Reading a minibinder interface on the ATP synthase epsilon chain

The target was the ATP synthase epsilon chain of Paramagnetospirillum magneticum: MAEKIQFELVSPAKLLVSSKVDMVVVPGAEGDFGALALHAPMITTVRPGVIDIHDGGKVSSSVFVAGGFAEVNEERITVLAEEAIPVGELTAEMAEARKKAAKEALDDAKSDRDKAHAGRLMLVAEAMAAAVA

The starting design was an 82-residue minibinder: GDEEYLAVLDPEALEMLEDLLEKIESGEVSIEELEQMLIRFFARALRAIANEREREQIDQIVISLRRAIREEERRREAAARQ

The two are predicted to dock like this:
Amino acid sequence: MAEKIQFELVSPAKLLVSSKVDMVVVPGAEGDFGALALHAPMITTVRPGVIDIHDGGKVSSSVFVAGGFAEVNEERITVLAEEAIPVGELTAEMAEARKKAAKEALDDAKSDRDKAHAGRLMLVAEAMAAAVA
Amino acid sequence: GDEEYLAVLDPEALEMLEDLLEKIESGEVSIEELEQMLIRFFARALRAIANEREREQIDQIVISLRRAIREEERRREAAARQ
């Protein structure tokens, strides 16, 4: 009997997902990873990208995250996301707005720290554009 | 150490960290609210880093805070059973 894992996705505004699922594929810092029942404990950062939620033997839904971190243990996986948007709600206009904001931040950057921040904003924008397609 | 925290966190991030620690101790806010505060802190702290060493320091702080929030969650759950 395949066991389900509790998945919780939390953003600054609210709890977005709380349900039992077969598996969640998360864009971790070292590459995408799958979290399922009885996964060894881990905590890792999450890079901008799409979380795929698997239930019923298929990807049942997908959520774009702007980054965050994930905690996995035997009981559940929790993703705390800086920003989370269901993929079906994303638009090319949103992605283009993010690219413009990141470019403006790069143009305004005065220090290496500001430039690094602008680079991270661009990674979010690029990941969002990829998720829209 | 304390000097590493000061070096990697700007004044706003430090204020967010202090507020989060106070709220964890006080029990005034929900676990969900603590998690939201943690994510806001993480996002703010990441804006200021310049290299991988500083990123690792932020990750360690966030991991420690997440564990503290989870411990508080477990304490509230235990209290609710009795």

The site spanned a strand surface of the target (V10, I43, F69, E71, R76, T78, L80), neighbouring loop residues (P12, A13, E82) and a charged helical stretch (D112, R113, H117, R120). The binder met it mainly through its third and fourth helices. All structures and effects on binding described here were computed, not measured.

The first mutant swapped R to K at position 70, and the predicted interface was less stable. The binder's R70, in helix 4, had sat near the target's R76, another positive charge. Lysine kept that charge, yet the mutant could not be placed confidently on the target, a result the old contacts did not explain. The starting design remained the running best.

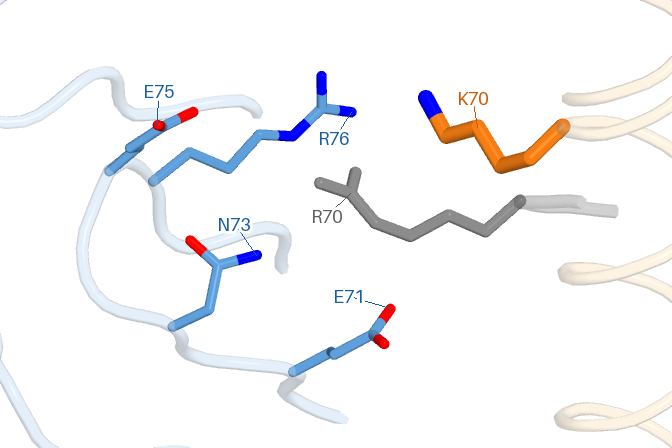
R to K at position 70 near the target's E71 and R76, with the old side chain gray, the new one orange and target residues blue. Here and below, any dashes link polar atoms that lie close in one sampled model; some don't hold up in repeat predictions, and the text doesn't count them.

Swapping V to M at position 62 together with R to Q at position 70 weakened the predicted association. The binder's V62, also in helix 4, had rested against the target's F69. Methionine was longer and more flexible, while glutamine removed the charge near the target's R76. No reliable binding arrangement emerged, and neither swap could be singled out.

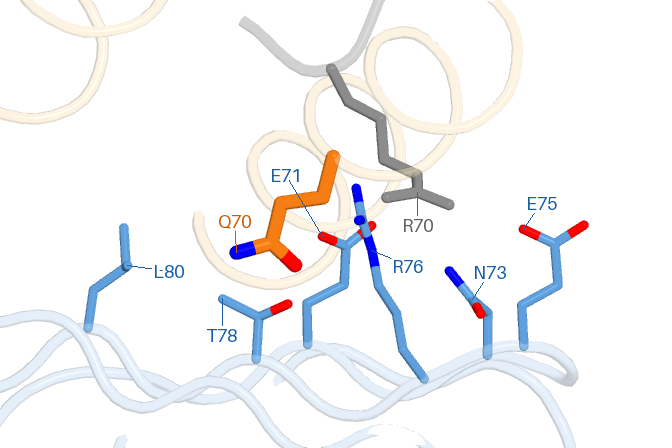
R to Q at position 70, overlaid on the earlier pose, with the target's E71, R76 and T78.

With R to E at position 47, the target was expected to be held more weakly. The binder's R47, in helix 3, had lain against the target's H117. The mutant's placement was uncertain, but a shorter, oppositely charged side chain may have been unable to replace that contact.

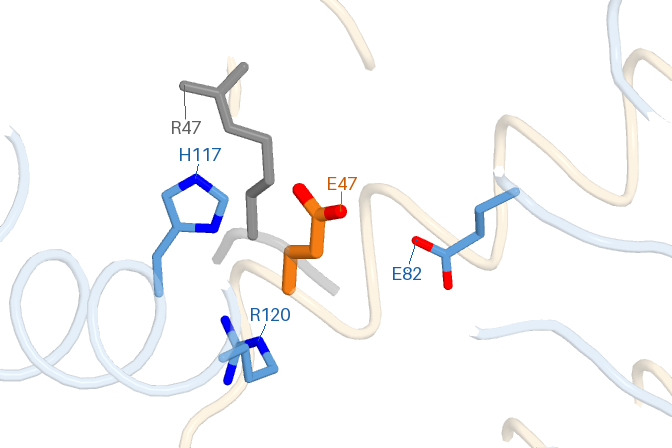
R to E at position 47, overlaid on the earlier pose, with the target's E82, H117 and R120.

After L to M at position 38 and R to Q at position 67, the modelled interface was less stable. The binder's L38, in helix 3, had touched the target's F69, whereas R67, in helix 4, had no consistent partner. Losing leucine's branched shape might have mattered, but with two swaps and no dependable model, the cause stayed open.

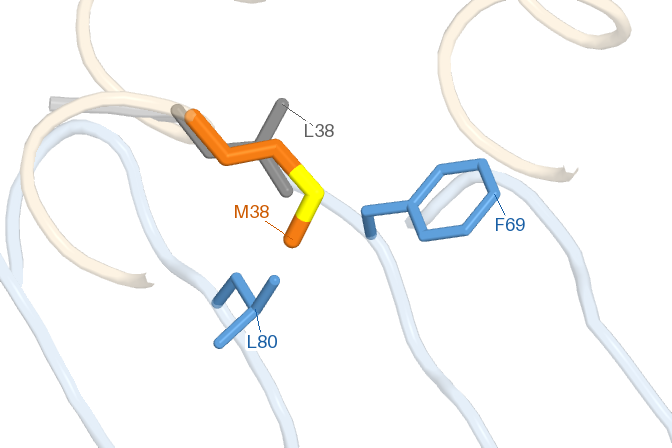
L to M at position 38, with the target's F69 and L80.

Swapping L to K at position 46 weakened the computed association. The backbone of the binder's L46, in helix 3, had hydrogen bonded to the target's R120. Lysine could offer the same backbone, but would bring a positive charge toward that arginine. Repulsion was a possible cause, though the mutant found no convincing position.

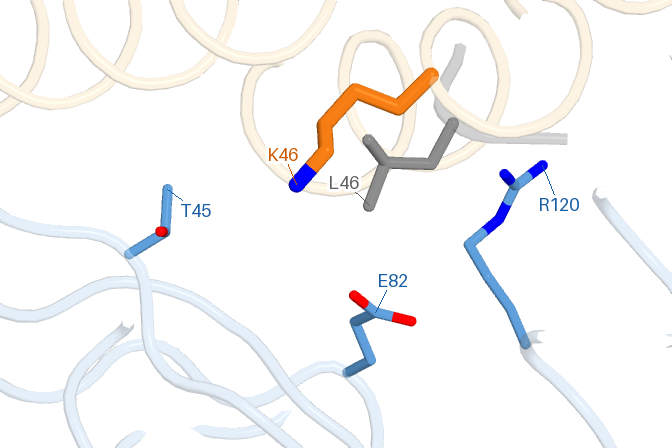
L to K at position 46, overlaid on the earlier pose, with the target's T45, E82 and R120.

With I to L at position 39 and I to V at position 49, the predicted hold was weaker. The binder's I39, in helix 3, had nestled among the target's P12, F69, L80, A81 and E82. Its I49, in a loop, had only grazed the target's helix. That made position 39 the likelier suspect, but the swaps were not separated and the complex was not confidently modelled.

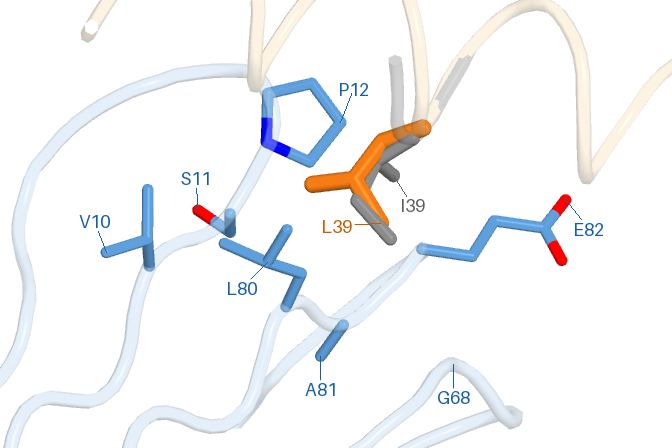
I to L at position 39, with the target's P12, L80, A81 and E82.

The interface after A to Y at position 43 was predicted to be less stable. The binder's small A43, in helix 3, had sat against the target's E82. An aromatic ring may have been too bulky there, although no trustworthy model was available to show a clash.

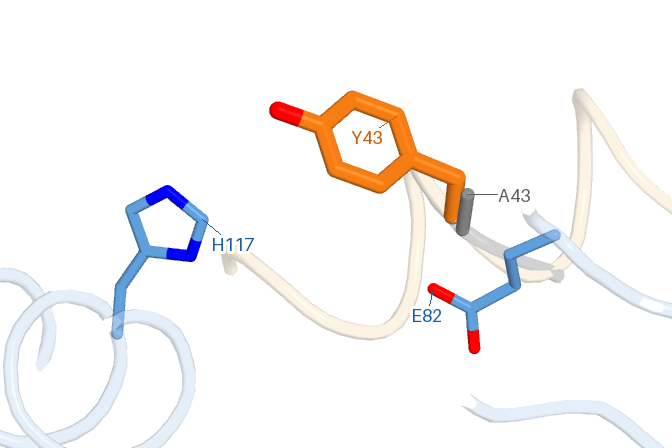
A to Y at position 43, overlaid on the earlier pose, with the target's E82 and H117.

Swapping R to M at position 66 greatly strengthened the predicted association. The binder's R66, in helix 4, had touched the target's F69, formed a salt bridge with E71 and hydrogen bonded to T78, but also lay near the positive R76. Methionine instead settled against E71 and L80. The binder's R70 took over the bond to T78, while its L38 lost contact with F69. Nonpolar packing, perhaps with less repulsion, apparently outweighed the salt bridge. This mutant became the running best.

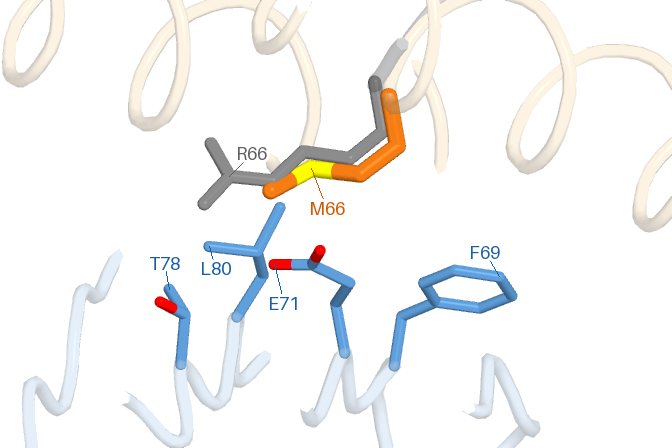
R to M at position 66, with the target's F69, E71, T78 and L80.

With M to N at position 66, the target was expected to be held far more weakly. Methionine had reached the target's E71 and L80, whereas the asparagine mutant had no well-defined placement. A short polar amide was probably a poor way to cover that leucine.

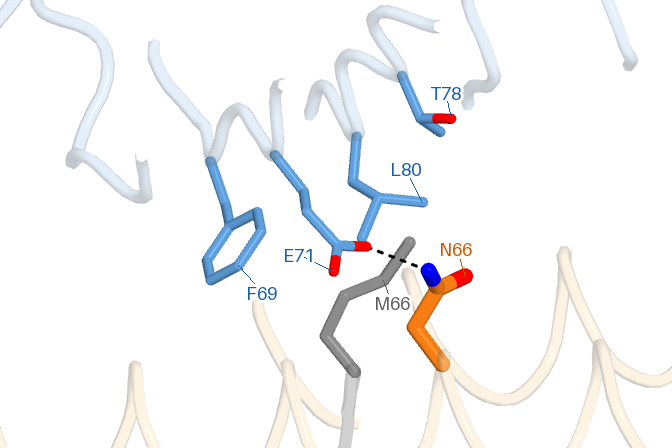
M to N at position 66, with the target's F69, E71, T78 and L80.

After L to F at position 46 and R to L at position 55, the computed interface was less stable. The binder's F46 kept the backbone bond to the target's R120 and also leaned against it, and the backbones of binder R47 and I49 gained bonds to that arginine. However, position 55, in helix 4, lost its faint contact with the target's T45, and binder A50 left the target's D112. The added contacts did not yield a better design, and neither swap was isolated as the cause.

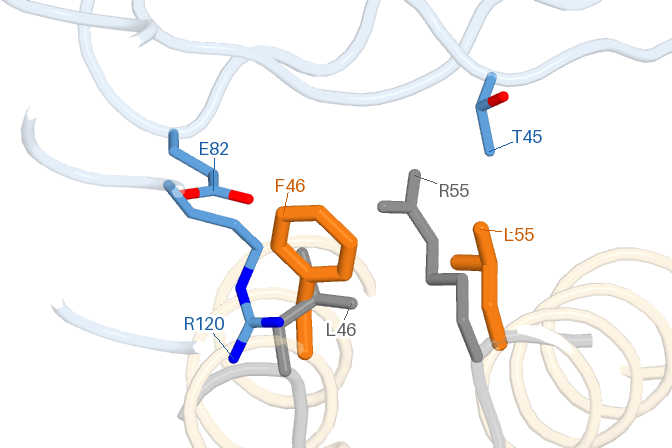
L to F at position 46 and R to L at position 55, with the target's T45, E82 and R120.

Swapping R to L at position 40 greatly weakened the predicted association. The binder's R40, in helix 3, had lain against the target's P12 and hydrogen bonded to its backbone. A leucine side chain cannot donate that bond, which may explain why the mutant could not be positioned with confidence.

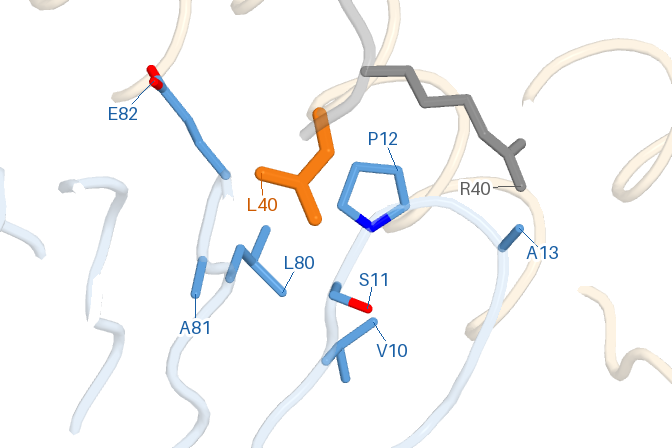
R to L at position 40, with the target's S11, P12 and A13.

With A to S at position 43, the target was expected to be held more tightly. In the running best, alanine had only brushed the target's E82. Serine sat against it and formed a hydrogen bond. A small hydroxyl group apparently suited a spot where tyrosine's larger one had not, and this mutant became the running best.

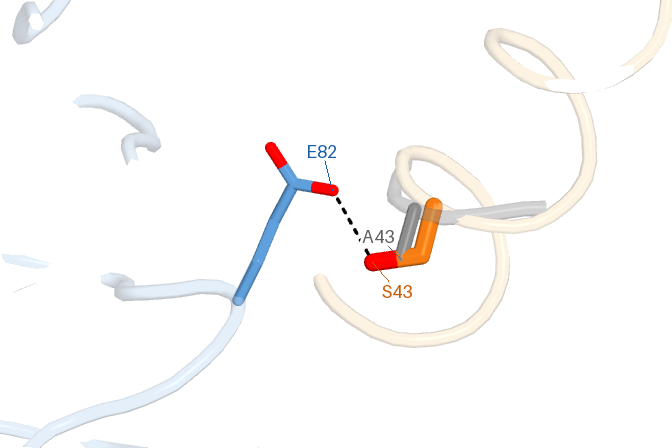
A to S at position 43, with the target's E82.

After I to V at position 39, the predicted interface was about as stable as before. Valine kept the contacts with the target's P12 and L80 but no longer reached A81 or E82, while the binder's F42 gained contact with L80. A smaller branched, nonpolar residue seemed sufficient, but the running best kept isoleucine.

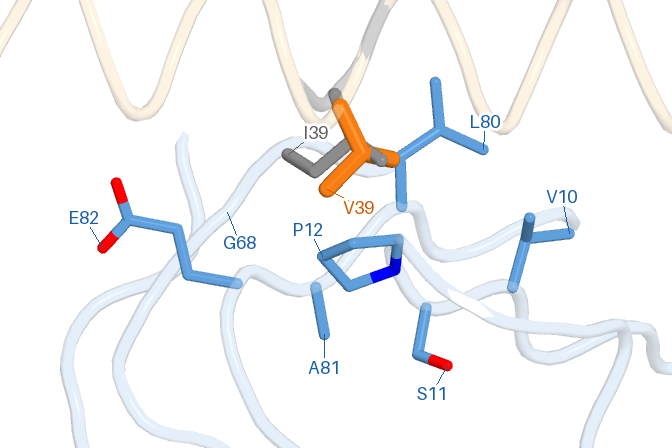
I to V at position 39, with the target's P12, L80, A81 and E82.

Swapping M to L at position 66 together with R to K at position 70 strengthened the predicted association. Leucine kept methionine's contacts with the target's E71 and L80, and the contact with I43 passed to the binder's R67. Lysine gave up arginine's salt bridge to E71, but lay against E71 and T78 and kept the hydrogen bond to T78, still near R76. The binder's L46 also gained contact with the target's R120. Lysine alone had fared worse in the starting design, so either its surroundings mattered or leucine supplied the gain. Both swaps entered the running best.

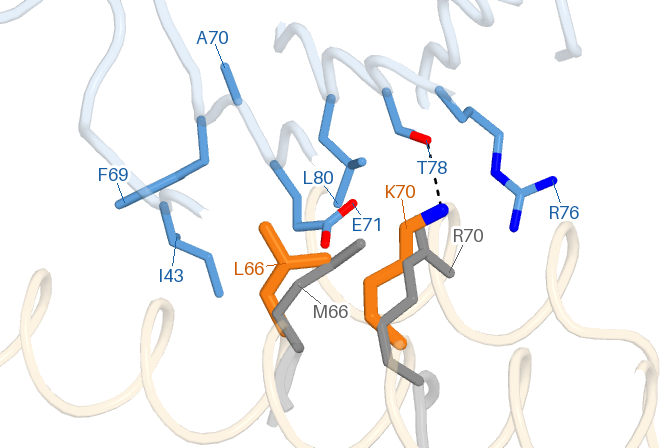
M to L at position 66 and R to K at position 70, with the target's I43, E71, R76, T78 and L80.

With L to A at position 66 and K to R at position 70, the modelled hold was far weaker. Alanine touched the target's F69 but reached neither E71 nor L80. Arginine regained the salt bridge to E71 and lost the bond to T78. Since R70 had served well beside M66, the shortened side chain at position 66 was the likelier cause.

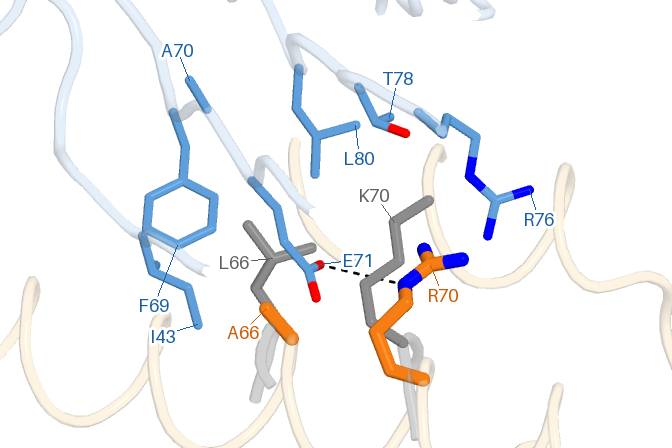
L to A at position 66 and K to R at position 70, with the target's F69, E71, T78 and L80.

After V to I at position 62 and L to M at position 66, the computed stability was about unchanged. Isoleucine met the target's F69 as valine had, and methionine spread across F69, A70, E71, T78 and L80. Meanwhile, the binder's E32 lost its contact and hydrogen bond with the target's L15. Gains and losses may have balanced, and the running best kept V62 and L66.

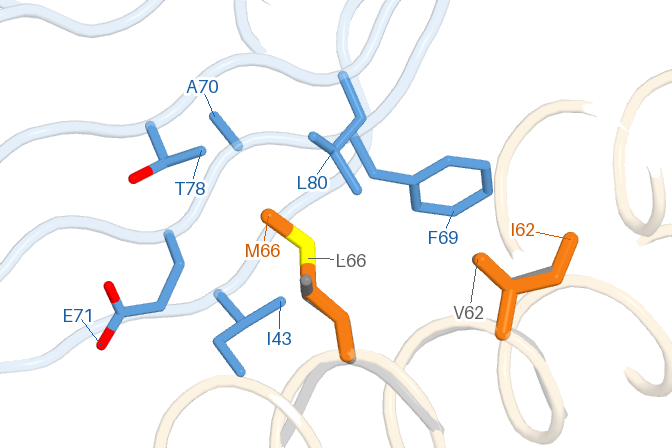
V to I at position 62 and L to M at position 66, with the target's F69, A70, E71, T78 and L80.

Swapping L to E at position 38 together with A to T at position 50 greatly weakened the predicted association. The binder's L38 had rested against the target's L80, and its loop residue A50 against D112 and R113. Putting a charge beside leucine or crowding the loop could each have been costly, and no credible binding arrangement emerged to distinguish them.

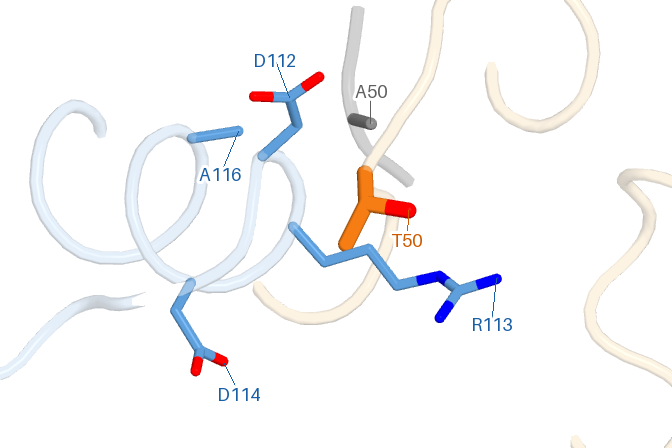
A to T at position 50, overlaid on the earlier pose, with the target's D112, R113 and A116.

With E to I at position 35 and I to F at position 39, the target was expected to be held far more weakly. In helix 3, position 35 kept contact with the target's L80 but lost V10. Phenylalanine reached V10 and S11 while giving up E82. The binder's E32 and L38 lost the target's L15 and L80, respectively, and its R55 approached the like-charged R120. The ring may have displaced the helix, though either swap could have contributed.

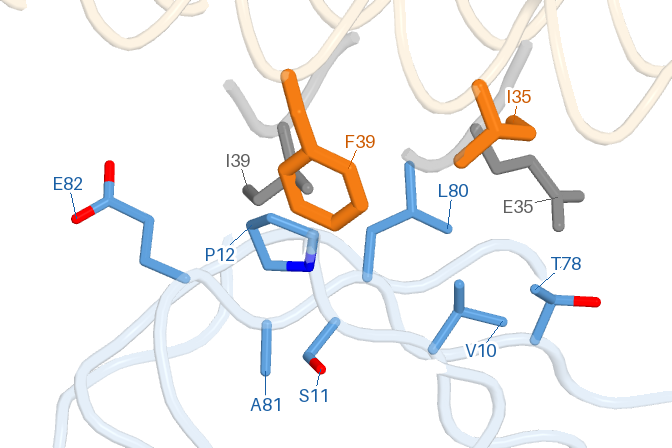
E to I at position 35 and I to F at position 39, with the target's V10, S11, P12 and L80.

The interface after I to N at position 39 was predicted to be less stable. Asparagine hydrogen bonded to the backbone of the target's V10 and touched S11, P12 and L80, but left A81 and E82. The binder's S43 also lost its bond to E82. Valine had given up the same packing at little cost, so polarity or that lost bond was a likelier explanation than size.

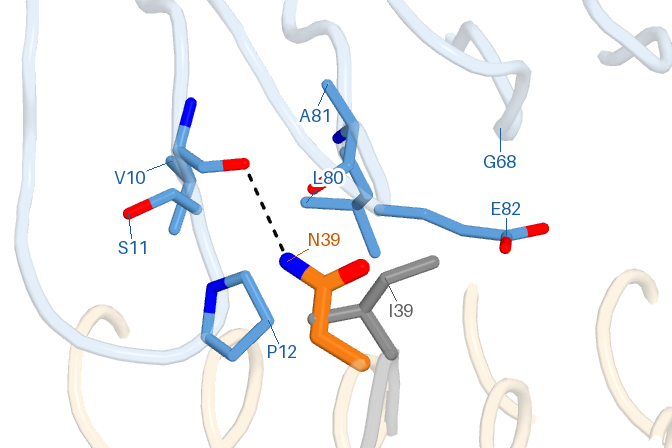
I to N at position 39, with the target's V10, P12, L80 and E82.

The best design overall carried S43, L66 and K70 in place of the original A43, R66 and R70. Its interface was confidently modelled, and its predicted binding was far better than at the start.

Its sequence was: GDEEYLAVLDPEALEMLEDLLEKIESGEVSIEELEQMLIRFFSRALRAIANEREREQIDQIVISLLRAIKEEERRREAAARQ

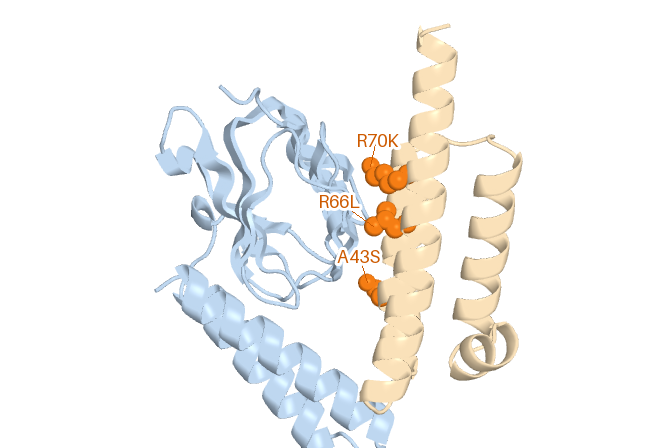
The whole final complex, with the target pale blue, the binder pale orange and side chains that differ from the start as orange spheres.

For this target, the predictions favored nonpolar binder residues around the target's L80: leucine or methionine at position 66, and isoleucine or valine at position 39. They favored a small hydrogen-bond donor, serine, at position 43 facing the target's E82, and keeping the binder's R40 at the target's P12 and its R47 at H117. Binder L38, L46, A50 and V62 completed the packing, and lysine at position 70 bonded to the target's T78, although its own contribution remained unresolved.

The predictions argued against arginine, asparagine and probably alanine at binder position 66, asparagine at 39, leucine at 40, tyrosine at 43, lysine at 46 and glutamate at 47. Phenylalanine at 39, glutamate at 38 and threonine at 50 were also suspect, but had been tried only alongside other swaps.